Mutating a nanobody against a RelE/ParE family toxin

The surface this binder covers is one face of a helix, the short turn leading into it and a neighbouring loop. It belongs to a type II toxin-antitoxin system RelE/ParE family toxin from Burkholderiales, and the sequence shown may be a single domain of that protein. The binder is a 118-residue nanobody, numbered sequentially along its chain, with three variable loops called CDR1, CDR2 and CDR3. All structures and outcomes here are computer predictions, and real binding may differ.

Target sequence: MRRFAVSVLPEAEADIREAFLWYRERSPLAADGFRSEVSEAIDDLAESAGVWPRDEDDVYRRVLRRFPYTIHYELAESVVNVLAVAHHSRRPGFWRDR

Starting nanobody: EVQLVESGGGLVQPGGSLRLSCAASGYPVSDLTMGWYRQAPGKGREFVAAITRSGSTTYADSVKGRFTISRDNSKNTVYLQMNSLRAEDTAVYYCAASRAGETPIEYWGQGTQVTVSS

Computed backbone of the complex, before any changes:
Amino acid sequence: MRRFAVSVLPEAEADIREAFLWYRERSPLAADGFRSEVSEAIDDLAESAGVWPRDEDDVYRRVLRRFPYTIHYELAESVVNVLAVAHHSRRPGFWRDR
Amino acid sequence: EVQLVESGGGLVQPGGSLRLSCAASGYPVSDLTMGWYRQAPGKGREFVAAITRSGSTTYADSVKGRFTISRDNSKNTVYLQMNSLRAEDTAVYYCAASRAGETPIEYWGQGTQVTVSS
């Protein structure tokens, strides 16, 4: 049962595309795997967005199981806004400046 | 170490069917993204089909509707069912696998020949 409406901001869509292209240049199979896992994790937020950890600014994070990426999102009034899909080497909070 | 062994190639007439198998060892296929590539003489290797860990599938446009990739986790094997074969499907078919991670590594089989000829 969907409890939340999920929206992916254009900057987060660009994050996903950039990561996908990085993998595709190295392993097309890994790129397909990455896209599948990200899509499933984002879709799952429609039911589970409230259960994941959040920071002091109320930004939630969902760590992917098999790739070193984290989905950063905000949750307000049953709406999920995906702010970033970030490699673990990125500076925390970088999405606030863009 | 992941090892892949293809089988099921052969000679077939146009319009015919073949089923390729890719038996994996050293790692469960349920934790891999696996796929099939092919290489015709004098051409580069081209993507045919892939199946992800979750079971999502992707196909090259040239084979959509004719080829089906599938997986049997209990046999640690991935299959390619090839129907309505055409002369342009003639190639060496390679099974490939990728483990997820920071630096993805691809494993390749030795290939199996498929020849479509009257």

Each mutant is built on and compared with the reference, the best design so far. At first this is the starting nanobody, which the model cannot place on the toxin with confidence.

Could Thr58Ser give the binder a tighter hold on the target? No, the predicted hold is looser. The mutation removes a methyl group in CDR2 and keeps the hydroxyl. Neither version has a dependable position on the toxin, so no contact can be blamed.

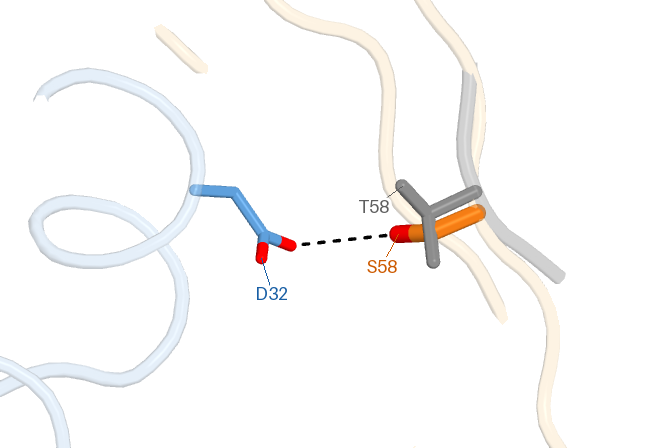
Thr58Ser near the target's Asp32, with the old side chain gray, the new one orange and target residues blue, as in all the close-ups. Only one of the repeated predictions is pictured each time, with dashes for its possible hydrogen bonds; a bond that most other predictions lack is treated as absent in the text.

How does Thr103Pro change affinity for the target? It probably lowers it. Proline restricts the backbone of CDR3, but the binding mode remains uncertain and offers no explanation.

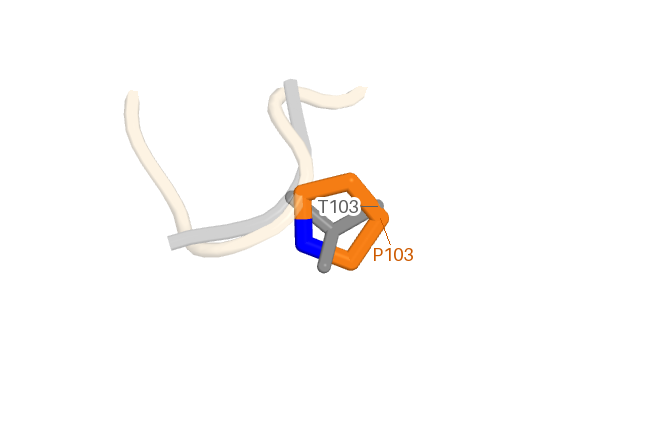
Thr103Pro, with no target residue near enough to be drawn.

If the binder carried Thr33Leu, would its binding get stronger? No, it is predicted to weaken. A small polar side chain in CDR1 becomes a longer, hydrophobic one, and there is still no reliable complex in which to judge its fit.

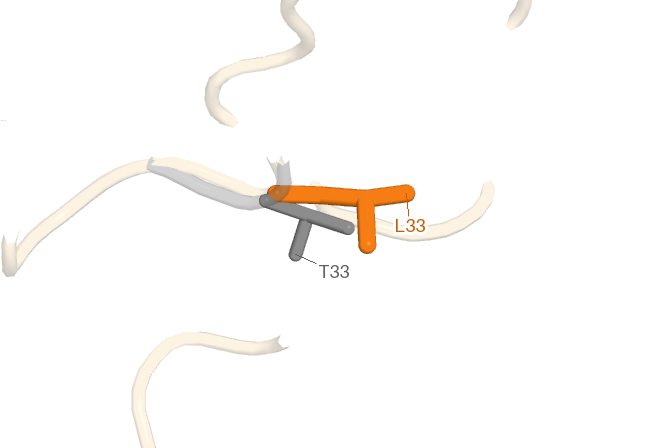
Thr33Leu, with the old binder laid onto the new pose and no target residue within drawing range.

Given Ser56His, would the binder hold the target more firmly? No, less firmly, according to the model. Histidine adds a bulky ring to CDR2, but its partners, like those of the serine, cannot be assigned.

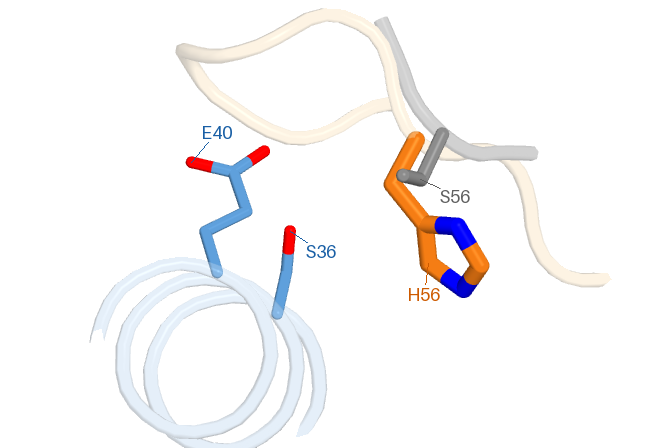
Ser56His beside the target's Ser36 and Glu40.

Is binding preserved in the Asp31Gln mutant? No, predicted binding is reduced. CDR1 loses a negative charge, though without a settled pose it is unclear whether that is the cause.

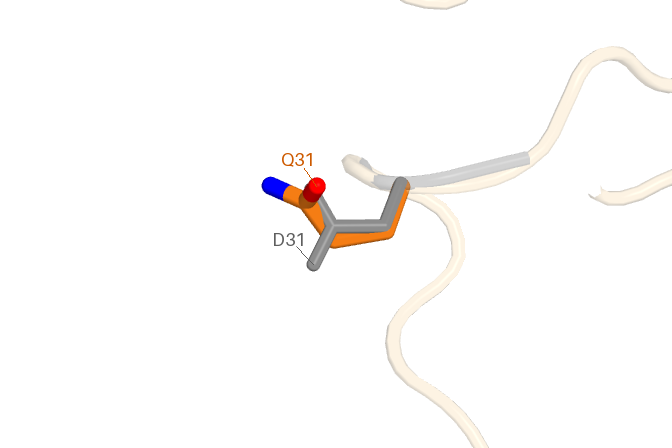
Asp31Gln, with the old binder laid onto the new pose and no target residue close enough to show.

Could Glu102Gly tighten the hold? No, a looser hold is expected. Glycine removes a charged side chain and gives CDR3 more freedom, and the placement stays too uncertain to interpret. The starting nanobody remains the reference.

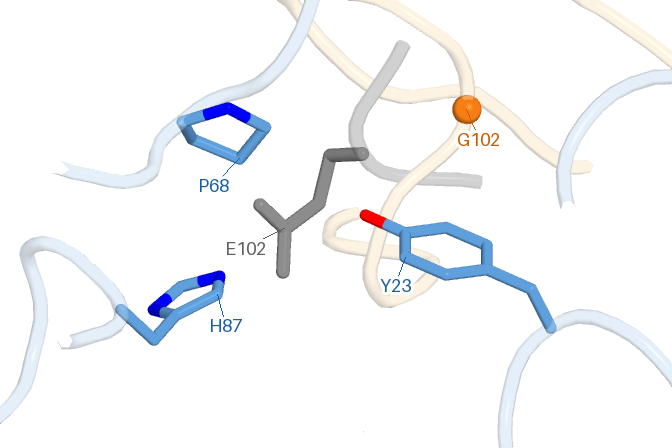
Glu102Gly with the target's Tyr23, Pro68 and His87.

How does Arg53Trp/Thr103Pro change affinity? It probably raises it, and this mutant becomes the reference. The nanobody now takes up a credible position. Its Trp53, in CDR2, lies against the target's Gly33, Arg66 and Phe67, while its Pro103 only grazes the target's Trp22.

A glycine leaves an open patch on a helix that a flat ring can cover, and the old arginine may have been repelled by the target's Arg66. Since Thr103Pro alone was unfavorable, tryptophan is the likelier source of the gain, although it is not tested by itself.

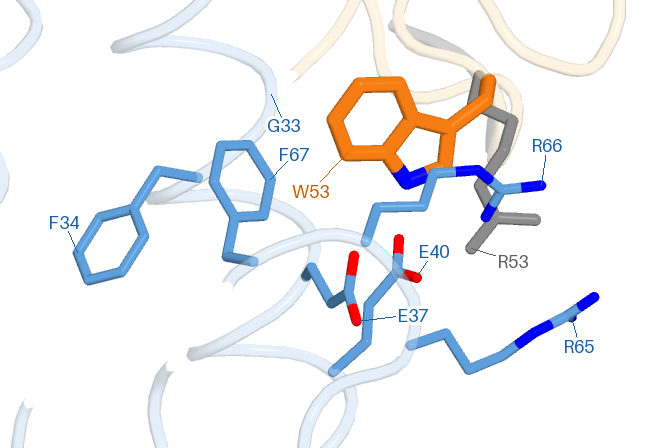
Arg53Trp among target residues including Gly33, Glu37, Arg66 and Phe67.

If the binder carried Ser54Ile, would its binding get stronger? Yes, it is predicted to strengthen, and Ile54 is carried forward. The CDR2 serine hydrogen-bonds to Ser36 and Glu40 on the target helix, whereas isoleucine rests against those same residues. The binder's Asp31 also gains packing against the target's Arg66. Exposed hydrogen bonds compete with water, so covering this surface may be worth more in this setting.

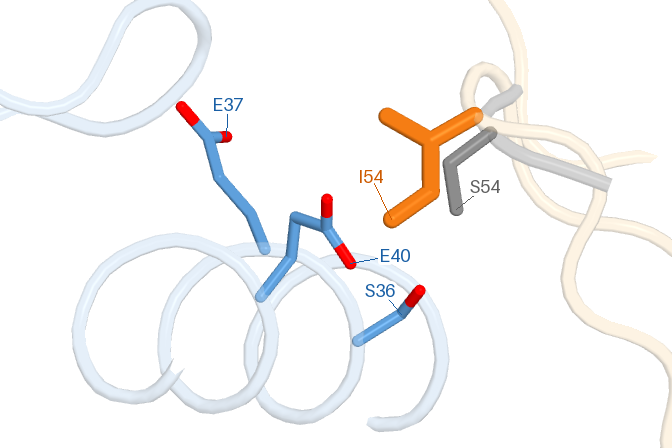
Ser54Ile next to the target's Ser36, Glu37 and Glu40.

Given Ile54Ser/Ala100Pro, would the binder hold on more firmly? No, the modelled hold is less firm. Ser54 recovers its hydrogen bonds, and Asp31 loses its packing on the target's Arg66. In CDR3, Ala100 touches the target's Arg66 and Phe67, but proline keeps only Arg66. Undoing the previous gain could account for the decline, so proline's share is uncertain.

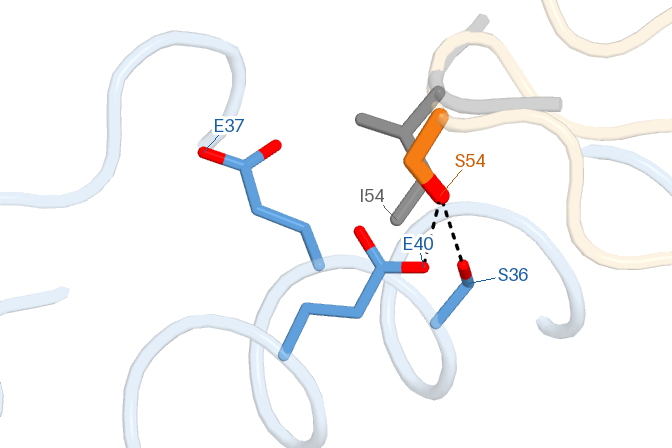
Ile54Ser next to the target's Ser36, Glu37 and Glu40.

Is binding preserved in the Ser98Val mutant? No, the prediction is that it is reduced. Ser98, in CDR3, sits against the target's Leu29 and Ala30 and hydrogen-bonds to its Ser27. Valine keeps the packing but cannot make the bond, and the binder's Pro104 loses contact with the target's Trp22. This short, branched side chain perhaps adds too little to repay those losses.

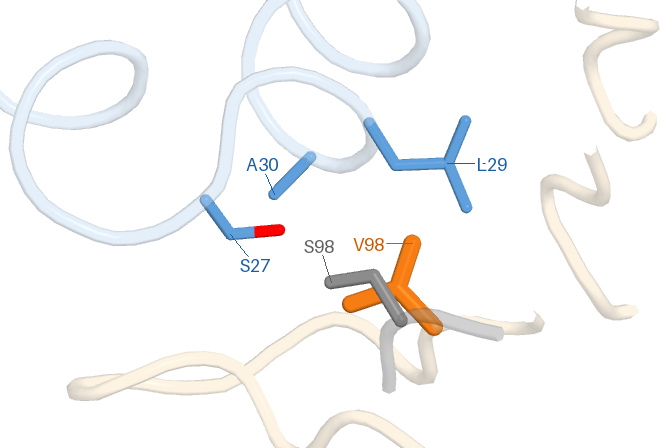
Ser98Val with the target's Ser27, Leu29 and Ala30.

Could Glu106Asn give a tighter hold? No, the predicted hold stays similar, and the reference keeps Glu106. This CDR3 glutamate leans on the target's Ser27 and hydrogen-bonds to it. Asparagine gives up the packing, retains the bond and adds one to the backbone of the target's Arg26. The negative charge appears dispensable when a polar group remains.

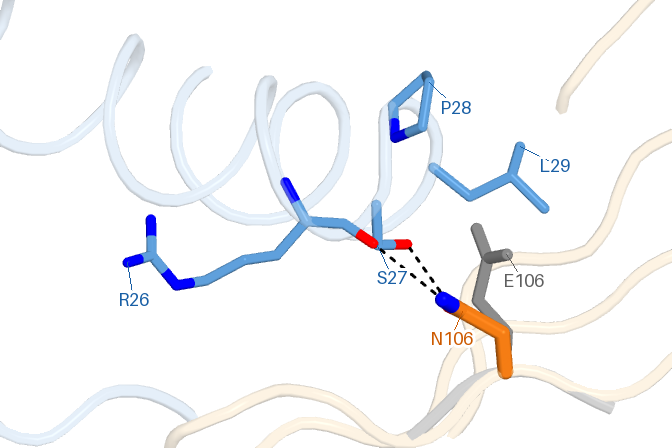
Glu106Asn beside the target's Arg26, Ser27, Pro28 and Leu29.

How does Glu106Val change affinity? It probably lowers it sharply, and the model can no longer place the binder reliably. Unlike glutamate and asparagine, valine has no side-chain group that can bond to the target's Ser27. Together these mutants suggest that hydrogen bonding is what matters at position 106.

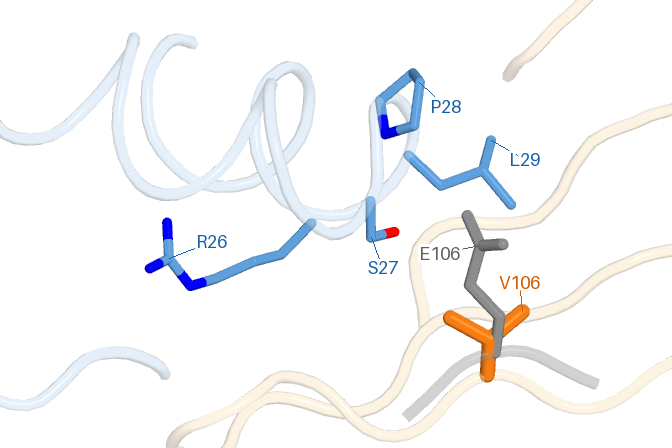
Glu106Val beside the target's Arg26, Ser27, Pro28 and Leu29.

If the binder carried Pro103Asn, would its binding get stronger? No, it is predicted to weaken greatly, with no trustworthy pose left. Pro103 merely brushes the target's Trp22 and Arg26, which does not explain so large a drop. Proline may hold CDR3 in a shape that suits this binding mode, even though it did not help the starting nanobody.

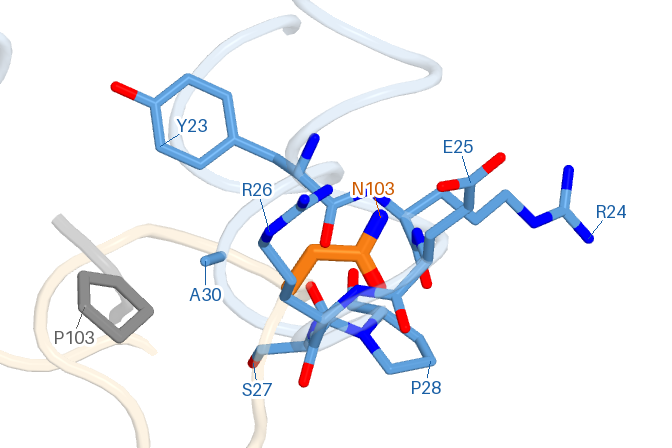
Pro103Asn, with the mutant laid onto the earlier design's pose, near target residues including Tyr23, Arg26 and Ser27.

Given Thr52Asn/Ile54Leu, would the binder hold on more firmly? No, far less firmly in the model, and its position becomes uncertain. In the reference, Thr52 nestles against the target's Asp32, Gly33 and Ser36 and hydrogen-bonds to Ser36, while Ile54 covers Ser36 and Glu40. Both mutations remove a branch next to the backbone, which could spoil the fit of CDR2 along the helix. Their effects cannot be separated.

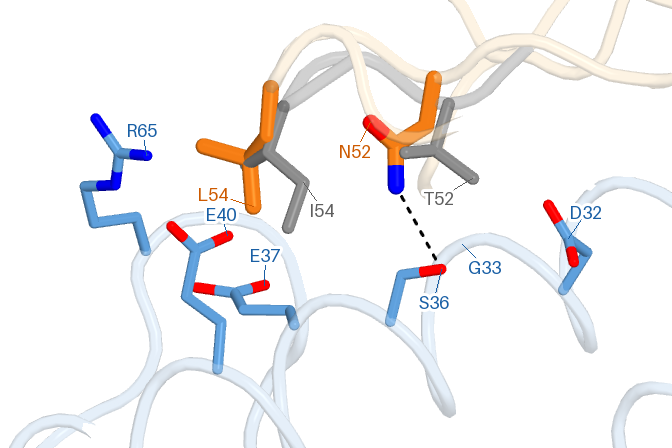
Thr52Asn/Ile54Leu along the target helix, including Asp32, Gly33, Ser36 and Glu40.

Is binding preserved in the Asp31Glu/Ser98Leu mutant? It is predicted to be preserved and improved, making this the new reference. Asp31 packs and forms a salt bridge with the target's Arg66, while the longer Glu31 forms salt bridges with both Arg65 and Arg66. Leu98 gives up the hydrogen bond to the target's Ser27, as valine did, and stays against Leu29 and Ala30, where its greater reach may give a better fit.

Other contacts shift too. The binder's Phe47 meets the target's Pro28, and Trp53 gains packing on Ser36 and a hydrogen bond to Glu40. The binder's Thr52 leaves Gly33, and its Glu102 parts from the target's Trp22 and His87. Neither mutation can take the credit alone.

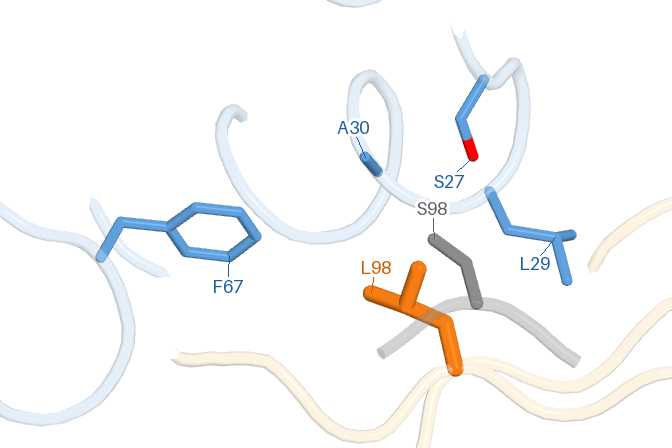
Ser98Leu with the target's Ser27, Leu29, Ala30 and Phe67.

Could Trp53Asn/Ala100Ser tighten the hold? No, a much looser hold is predicted, and the pose is no longer dependable. In the reference, Trp53 spans the target's Gly33, Ser36, Glu37 and Arg66 and bonds to Glu40, while Ala100 sits against Arg66 and Phe67. Asparagine cannot cover the area of a tryptophan ring, and serine puts a hydroxyl near a hydrophobic contact. Either change, or both, could be responsible.

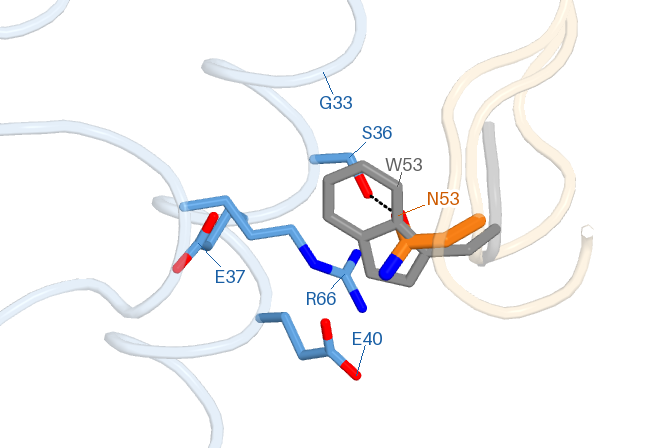
Trp53Asn with the target's Gly33, Ser36, Glu37, Glu40 and Arg66.

How does Ile54Ser/Thr58Ser change affinity? It probably leaves it about unchanged, and the reference stands. Position 54 trades packing on the target's Ser36 for a hydrogen bond to it. Ser58 keeps threonine's hydrogen bond to the target's Asp32 but loses the packing there. Isoleucine's earlier advantage may depend on context, perhaps because Trp53 now also covers Ser36, or the two mutations may offset each other.

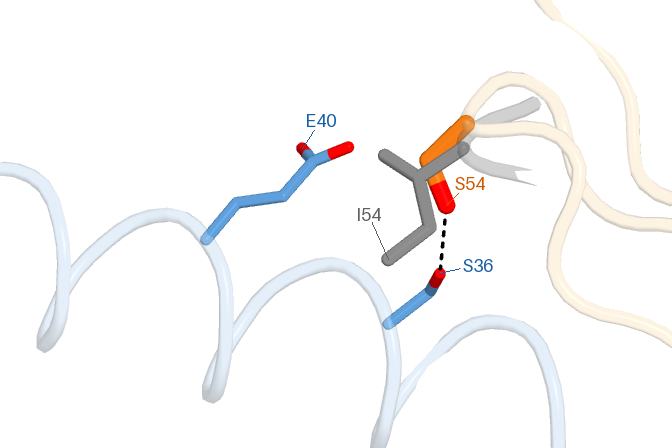
Ile54Ser beside the target's Ser36 and Glu40.

If the binder carried Gly35Arg, would its binding get stronger? No, it is expected to weaken severely, and the model loses its confidence in the placement. Gly35, at the end of CDR1, makes only the faintest contact with the target's Leu29. Having no side chain, it probably leaves room for that leucine, which a long, charged arginine would crowd.

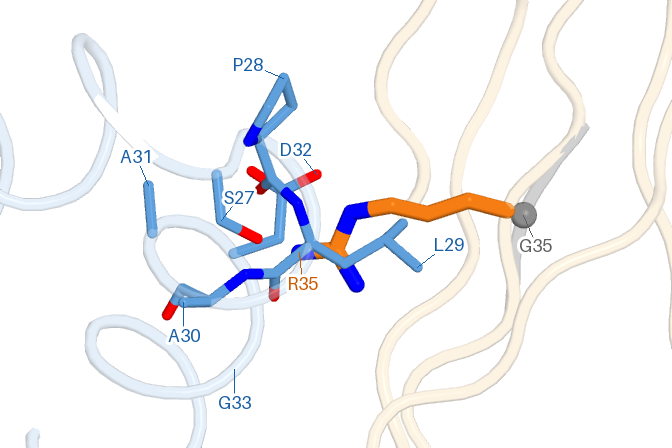
Gly35Arg, with the mutant laid onto the earlier design's pose, facing target residues including Pro28, Leu29 and Ala30.

Given Thr33Val, would the binder hold on more firmly? Yes, more firmly by the model's estimate, and the mutation is kept. Both threonine and valine lie against the target's Leu29. They have nearly the same shape, but valine has a methyl in place of the hydroxyl, which plausibly suits a hydrophobic neighbour. Leucine was unfavorable here in the starting nanobody, so size may matter too, although that comparison lacked a reliable pose.

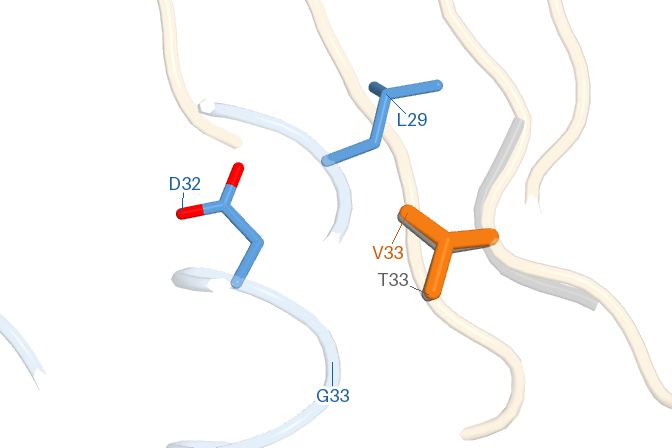
Thr33Val with the target's Leu29, Asp32 and Gly33.

The best design overall carries Asp31Glu/Thr33Val/Arg53Trp/Ser54Ile/Ser98Leu/Thr103Pro. Its predicted binding is far better than that of the starting nanobody, and its interface is modelled with confidence.

Final nanobody: EVQLVESGGGLVQPGGSLRLSCAASGYPVSELVMGWYRQAPGKGREFVAAITWIGSTTYADSVKGRFTISRDNSKNTVYLQMNSLRAEDTAVYYCAALRAGEPPIEYWGQGTQVTVSS

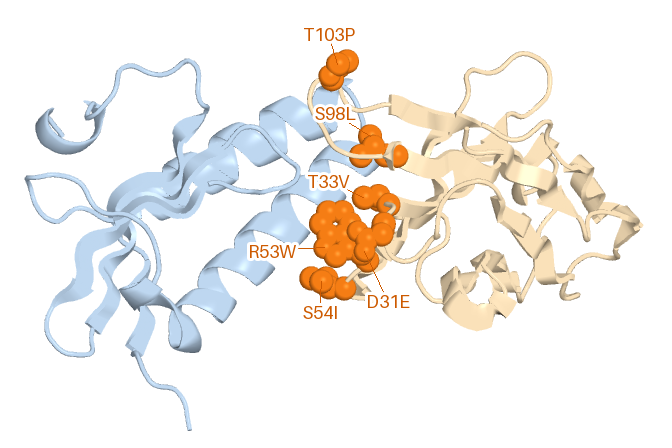
The whole final complex, with the target pale blue, the binder pale orange and the side chains that differ from the start as orange spheres.

What, then, does this target want from a binder? At the start of its helix, the predictions favor a hydrophobic cradle for Leu29, formed by the binder's Val33, Leu98 and framework Tyr37, with room left at Gly35. The binder's Phe47 covers the adjacent Pro28. The target's Ser27 calls for a hydrogen-bonding side chain at binder position 106, where glutamate and asparagine both serve.

Further along the helix, the predictions favor a broad aromatic ring at binder position 53, lying over the target's Gly33 and reaching Glu40 and Arg66. Small hydroxyl-bearing side chains at binder positions 52 and 58 bond to the target's Ser36 and Asp32, respectively. Isoleucine suits position 54, though serine can be tolerated.

At the target's loop, the favored design pairs Glu31 with Arg65 and Arg66 and tucks the small Ala100 against Arg66 and Phe67. The binder's Gly101 bonds backbone to backbone with Arg66, its Glu102 rests on the target's Pro68, and Pro103 may support the shape of this stretch.

The predictions argue most strongly against arginine at binder position 35, valine at 106 and asparagine at 103, and against the pairs Thr52Asn/Ile54Leu and Trp53Asn/Ala100Ser. Valine at 98 is also disfavored. Even residues that hardly touch the toxin, such as the binder's Gly35 and Pro103, can be costly to change.